The target is a bacterial CBS domain-containing protein.

Target sequence: MKMKIVSEFQPFEDALKIDESFTIEAMVRLFVKYPRIHHLCIMDPEAHLKGLIDRKRLFKAIFSHHVSESSRIHELFTLLTSESAADLMIRHVLTVSPDDSIDSVIETMIRENIYEMPVVDEQKKVLGFLSSAMILKEWLSEQKGS

Starting minibinder sequence: GKIDLKLLAQMIYEGKQNGDREIYREMRALNREVKRENREREERGEPPSEELSEEQLERLYEIQERLYEKLEARQ

Structure prediction before any mutation:
């Protein structure tokens, strides 16, 4: 990528923002209603990002009796006993800023095996998501210009 | 370890559906305790623990024994 930064990939993909009190069922209804959305951002009362729930995690929580022995025991307990977004959310969210280089984001995505990341500004507000698909689309446009 | 995670998961799932929530509540309470302890460690600058304490493991074994007793009683 030709020395691009995250802010050049606007508009970012939409983020659904909820509070931590949302029930499992309420979160399922959101994913059913918005099938293109892969993540829910859990916001505190000041609208700062507190945690993240992706659709795969919610799926595992609902069907946790199928989760294999390869899962850590603590993770399995969380999946089995979650009732709300507060219970289920990942609290240590890897994020990117609008000023980050795309090369550093690509490195992080590959290293952490995470291919959609929330874009968060200096005021801790979620601007949306940067996905690997958006990066690949730009890569394709650069091949055509060659 | 002799913890049968598949049995635990299945029985907790069934209990949650059937309203038989005693074991579910015990597992939830255990998990909340573990998560609270790990947050306290992080506040002190310590890494989260990957292991359950002896007391927590013993509690888990007792839960599993009750599950085996319930399964035998179904026959």
């Amino acid at each position: 990528m030709k020395m691009k930064i995250v802010s050049e990939f606007q508009p970012f993909e939409d983020a659904l923002k909820i509070d931590e009190s949302f029930t499992i069922e309420a979160m399922v209804r959101l994913f059913v209603k918005y099938p293109r959305i892969h993540h829910l951002c859990i916001m505190d009362p000041e609208a700062h990002l507190k945690g993240l729930i992706d659709r795969k995690r919610l799926f595992k929580a609902i069907f946790s009796h199928h989760v294999s022995e390869s899962s850590r025991i603590h993770e399995l307990f969380t999946l089995l006993t979650s009732e709300s977004a507060a219970d289920l959310m990942i609290r240590h969210v890897l994020t990117v800023s609008p000023d980050d280089s795309i090369d550093s984001v690509i490195e992080t995505m590959i290293r952490e095996n995470i291919y959609e990341m929330p874009v968060v500004d200096e005021q801790k507000k979620v601007l949306g998501f940067l996905s690997s698909a958006m990066i690949l689309k730009e890569w394709l446009s650069e091949q055509k210009g060659s | 370890g002799k913890i049968d995670l598949k049995l635990l998961a299945q029985m907790i799932y069934e209990g949650k559906q059937n309203g038989d929530r005693e074991i579910y509540r015990e597992m939830r309470a255990l998990n909340r305790e573990v998560k609270r302890e790990n947050r306290e460690r992080e506040e002190r600058g310590e890494p989260p623990s990957e292991e359950l304490s002896e007391e927590q493991l013993e509690r888990l074994y007792e839960i599993q024994e009750r599950l085996y007793e319930k399964l035998e009683a179904r026959q």

All structures and binding outcomes described here are computed predictions, not measurements.

## Variant 1: R28M

With R28M, in the binder's second helix, predicted affinity falls. The arginine forms salt bridges with target E83 and D87 and hydrogen-bonds to the backbone of T81. Methionine offers neither the charge nor the hydrogen-bond donor, which may be why this variant cannot be placed reliably on the target. The starting design remains the running best.

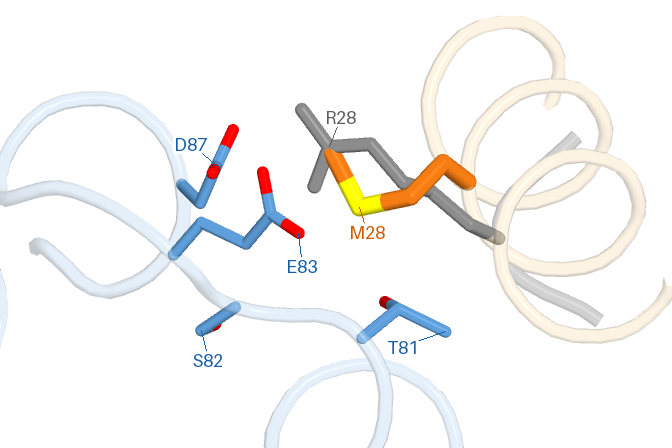
R28M beside target T81, S82, E83 and D87, with the old side chain gray, the new one orange and target residues blue. Throughout, dashed lines are the polar contacts of just the one model drawn; the text follows the consensus of the predictions, so the two can differ.

## Variant 2: N31W

N31W, also in helix 2, makes predicted affinity rise. The asparagine touches target F77 and hydrogen-bonds to T78. Tryptophan keeps both interactions and also reaches target I73 and H74, so its broad ring probably helps by covering more surface without giving up a polar contact. N31W is carried forward.

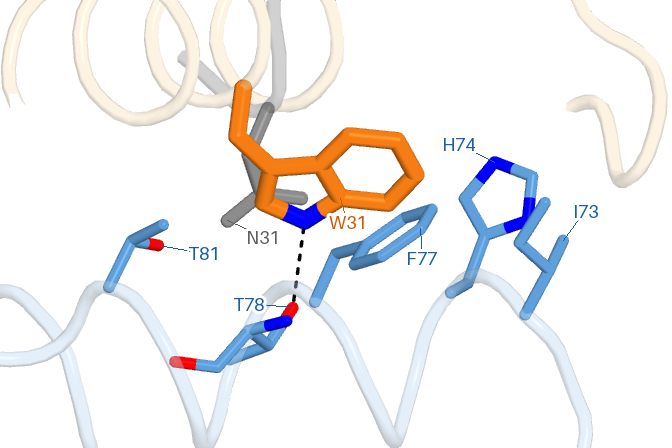
N31W with target I73, H74, F77, T78 and T81.

## Variant 3: V34F and L52F

V34F in helix 2 is paired with L52F in the following loop, and predicted affinity falls. Both original side chains only graze target H74. The variant has no dependable modelled placement, so its contacts cannot explain the loss. Neither mutation is kept.

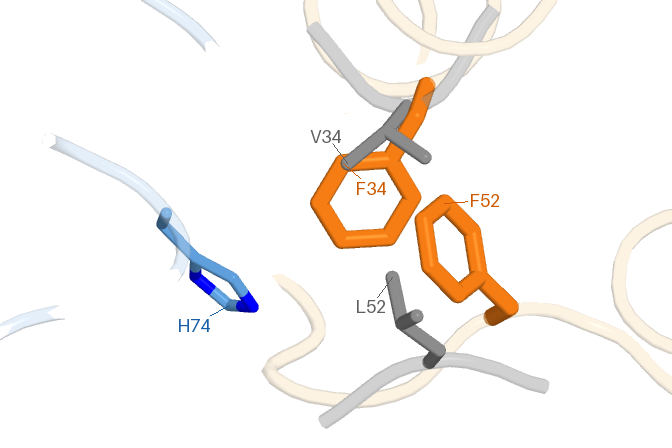
V34F and L52F with target H74.

## Variant 4: M27F and S49E

When M27F in helix 2 joins S49E in the loop, predicted affinity rises. The methionine lies against target F77, while phenylalanine spans F77 and T81. Binder position 49 loses its backbone hydrogen bond to target H74, and binder K16 gains a bond to the backbone of target L80. Wider aromatic packing is a plausible benefit, though the mutations are not tested separately. Both enter the running best.

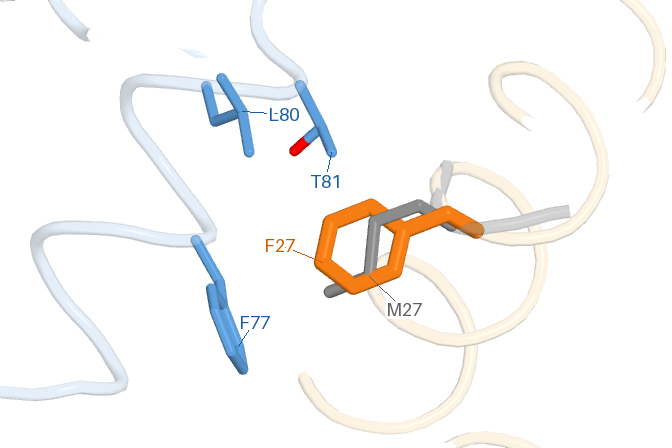
M27F with target F77, L80 and T81.

## Variant 5: V34F and L52F

V34F and L52F return, now on a binder carrying F27 and E49, and predicted affinity rises. Here neither V34 nor L52 holds a steady contact. The new F34 rests against target H74, while F52 finds no lasting partner. Both are kept. The reversal from variant 3 shows that the effect of a mutation can depend on the surrounding sequence.

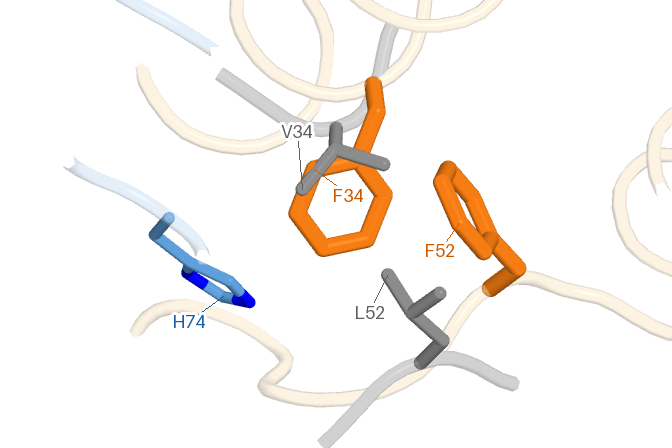
V34F and L52F near target H74.

## Variant 6: L8V and R39A

Combining L8V in helix 1 with R39A in helix 2 makes predicted affinity fall. Valine loses the leucine's contact with target F77. Alanine removes a positive charge close to target R91, but also the arginine's packing against it. The lost packing may outweigh any relief from repulsion, and the running best stands.

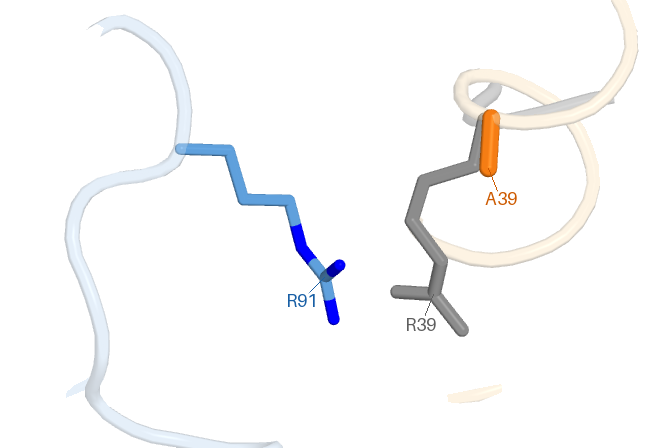
R39A with target R91.

## Variant 7: R28T and E42D

With R28T and E42D, both in helix 2, predicted affinity falls sharply. No convincing complex emerges. Binder E42 only brushes target H92, whereas R28 engages target T81, E83 and D87. As in variant 1, losing the long, positive side chain is the likelier cause, although E42D may contribute. Both are discarded.

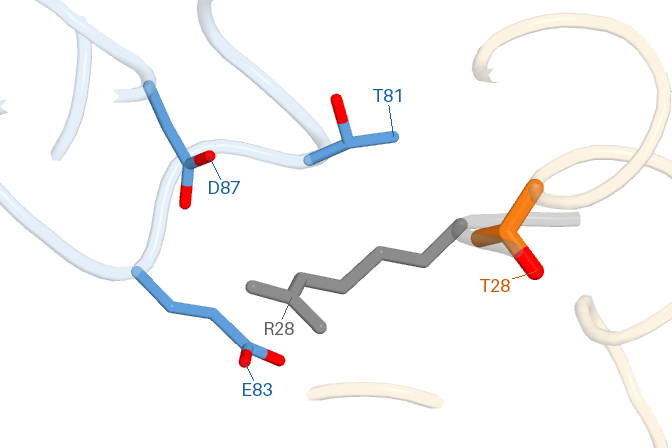
R28T with target T81, E83 and D87.

## Variant 8: W31N

W31N restores the binder's original asparagine, and predicted affinity falls steeply. Asparagine still touches target F77 and hydrogen-bonds to T78, and it adds a bond to the backbone of H74. However, the ring's packing against target H74 and T78 disappears, as does binder F27's contact with target T81. Hydrogen bonds apparently cannot replace bulk here, so W31 stays.

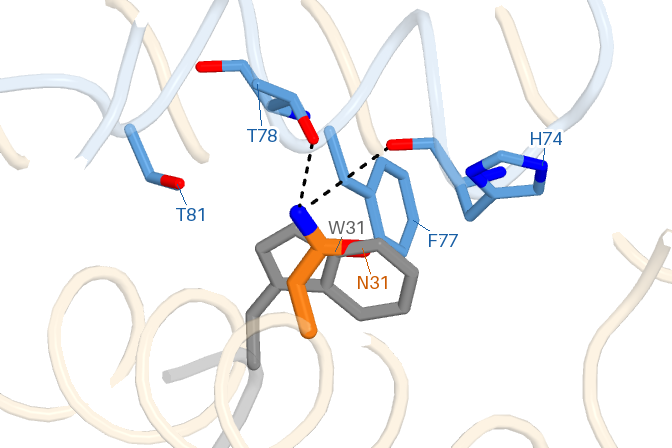
W31N with target H74, F77, T78 and T81.

## Variant 9: Y13S and F27Y

Y13S in helix 1 and F27Y in helix 2 bring a large fall in predicted affinity. The binder's position becomes uncertain. Serine is probably too short to reproduce Y13's packing and hydrogen bond with target H65, while tyrosine at 27 adds a hydroxyl that may fit poorly against target F77 and T81. Either could be responsible, and neither is kept.

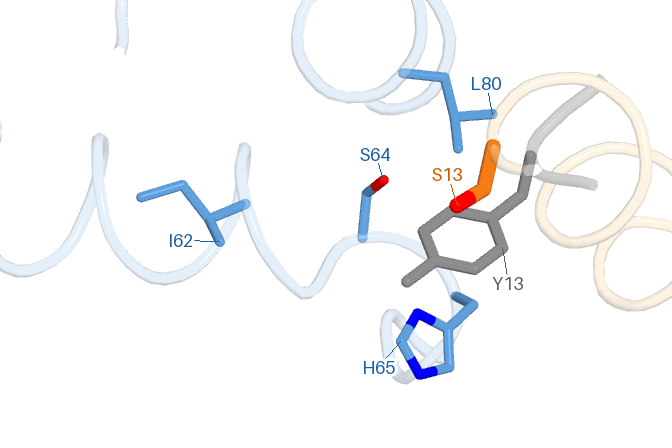
Y13S with target I62, S64, H65 and L80.

## Variant 10: L8G and Y24R

After L8G in helix 1 and Y24R in helix 2, predicted affinity falls far below that of the running best, which is retained. No reliable binding arrangement is found. Glycine removes the side chain that meets target F77 and may loosen the helix. Arginine could in principle pair with target E83, but it replaces a tyrosine that already hydrogen-bonds to E83 and lies against both it and T81.

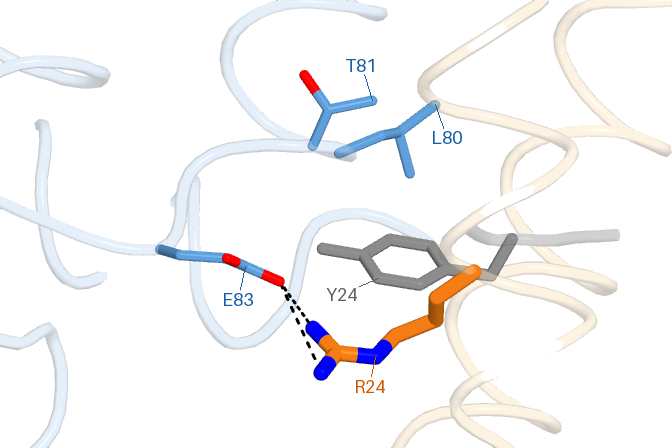
Y24R with target L80, T81 and E83.

## Variant 11: W31N and E50D

W31N now comes with the loop mutation E50D, and predicted affinity falls. Binder position 31 again loses its packing against target H74 and T78. Binder D50 keeps the backbone hydrogen bond to target H74 and adds a salt bridge with R72. That bridge may explain why the fall is smaller than with W31N alone, but the pair is not adopted.

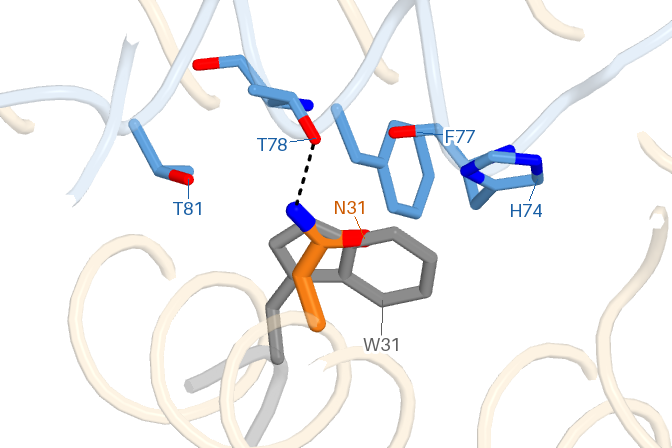
W31N beside target H74, F77, T78 and T81.

## Variant 12: F27L

On its own, F27L in helix 2 makes predicted affinity fall sharply. Phenylalanine covers target F77 and T81, whereas the leucine variant has no well-defined place on the target. This isolated change suggests that being hydrophobic is not enough, and that the ring's size and flat shape matter. F27 remains.

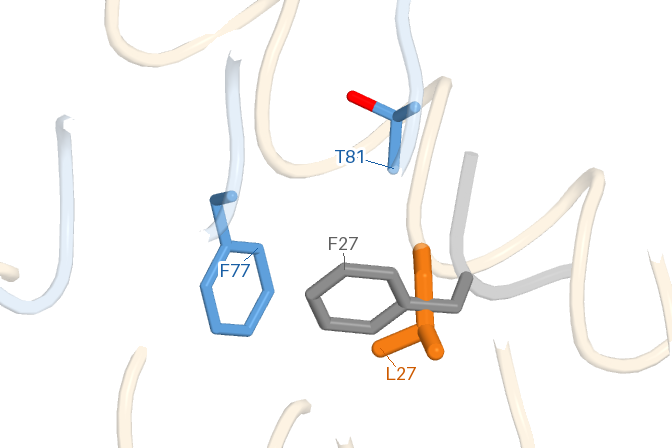
F27L with target F77 and T81.

## Variant 13: F34Q and E49I

With F34Q in helix 2 and E49I in the loop, predicted affinity falls a long way. Glutamine loses the ring's contact with target H74, which binder position 49 only skims before and after. Binder N38 picks up contacts with H74, but binder W31 loses its hydrogen bond to target T78. A disturbed fit around the two aromatic positions is one possible reading. Both mutations are dropped.

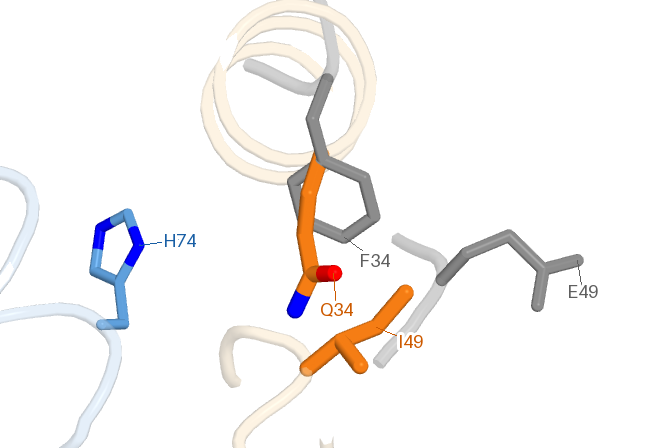
F34Q and E49I with target H74.

## Variant 14: N18P

N18P alters the loop between the binder's first two helices, and predicted affinity falls. Neither residue makes a lasting target contact, and binder F52 even gains one with target F77, so the contacts do not explain the result. Proline may restrict the loop unfavorably. The running best keeps N18.

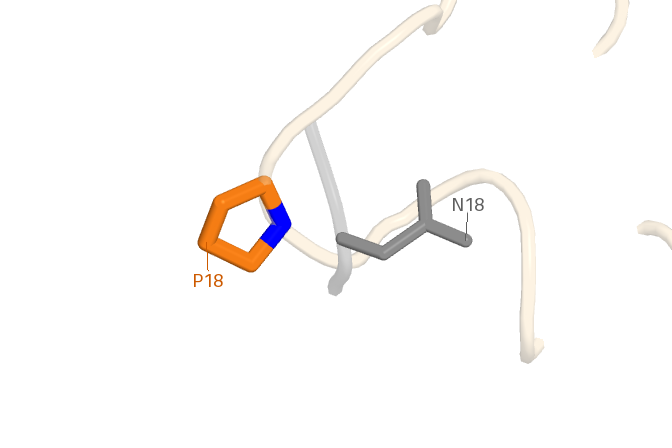
N18P, with the old binder laid onto the new pose and no target residue close enough to draw.

## Variant 15: A9G and F27M

Pairing A9G in helix 1 with F27M in helix 2 produces a steep fall in predicted affinity. The modelled complex is too uncertain to read. Binder A9 only lightly touches target L76 and L80, though glycine could weaken its helix. Losing the ring against target F77 and T81 fits the result for F27L, but the two effects cannot be separated. Neither mutation goes forward.

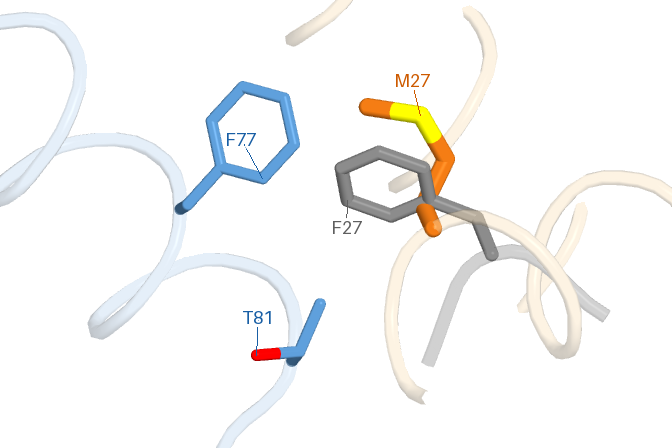
F27M with target F77 and T81.

## Variant 16: L8I and R32K

With L8I in helix 1 and R32K in helix 2, predicted affinity rises. Isoleucine preserves the packing against target F77, and lysine the salt bridge with D87. Nearby, binder L5 and A9 gain contacts with target L76 and L80, respectively. Binder Y13 shifts its hydrogen bond from target H65 to the backbone of I62, while binder K16 loses its bond to target L80. Helix 1 may sit more snugly, though neither mutation can take sole credit. Both are kept.

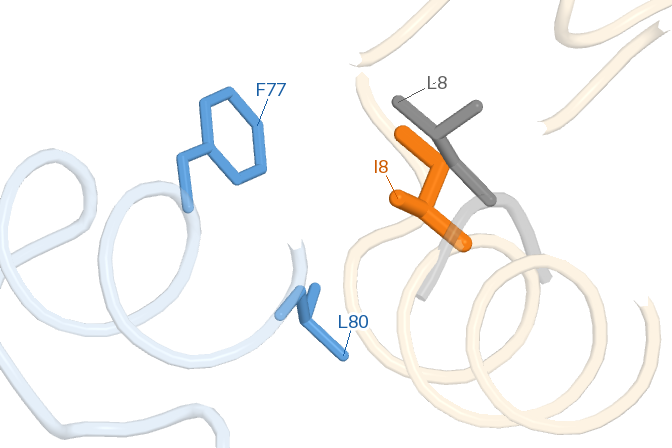
L8I with target F77 and L80.

## Variant 17: I12V and F27V

I12V in helix 1 and F27V in helix 2 make predicted affinity fall sharply. Binder position 12 scarcely reaches target L80 with either side chain. V27 still meets target F77 but no longer T81, and binder I8 loses its contact with F77. This again points toward a need for the ring at 27, although I12V may share the blame. The running best is unchanged.

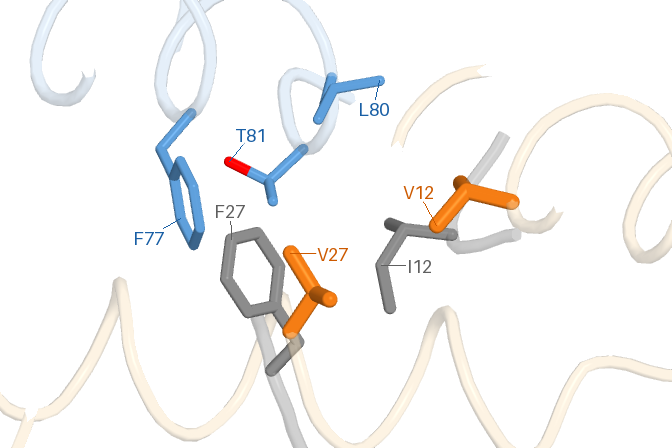
F27V and I12V with target F77, L80 and T81.

## The overall best

Variant 16 is the overall best, with predicted affinity far above that of the starting design. It carries L8I, M27F, N31W, R32K, V34F, S49E and L52F.

Final sequence: GKIDLKLIAQMIYEGKQNGDREIYREFRALWKEFKRENREREERGEPPEEEFSEEQLERLYEIQERLYEKLEARQ

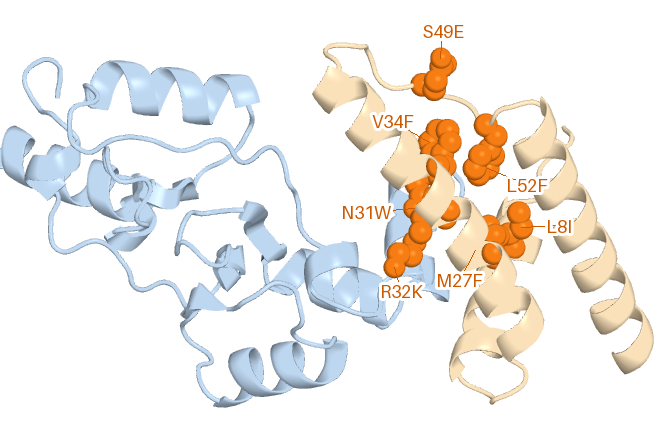
The whole final complex, with the target pale blue, the binder pale orange and side chains that differ from the start as orange spheres.

## What this target wants

The predictions favor aromatic side chains along binder helix 2, facing target H74, F77, T78 and T81. Single mutations give the firmest support to phenylalanine at 27 and tryptophan at 31. Phenylalanine at 34 also appears useful, but that evidence comes from paired mutations and depends on the background.

Beside this patch, the favored designs place positive side chains against target E83 and D87: arginine at binder position 28, and lysine or arginine at 32. They also keep binder Y24 against target T81 and E83, binder Y13 against target H65, and isoleucine or leucine at binder position 8 against target F77.

The predictions argue most clearly against giving up the rings at 27 and 31, removing the arginine at 28, or putting proline at 18. Less directly, they discourage glycine in helix 1 and smaller side chains at 8 and 13. Overall, they favor broad ring packing around target F77, flanked by salt bridges to the target's nearby acidic residues.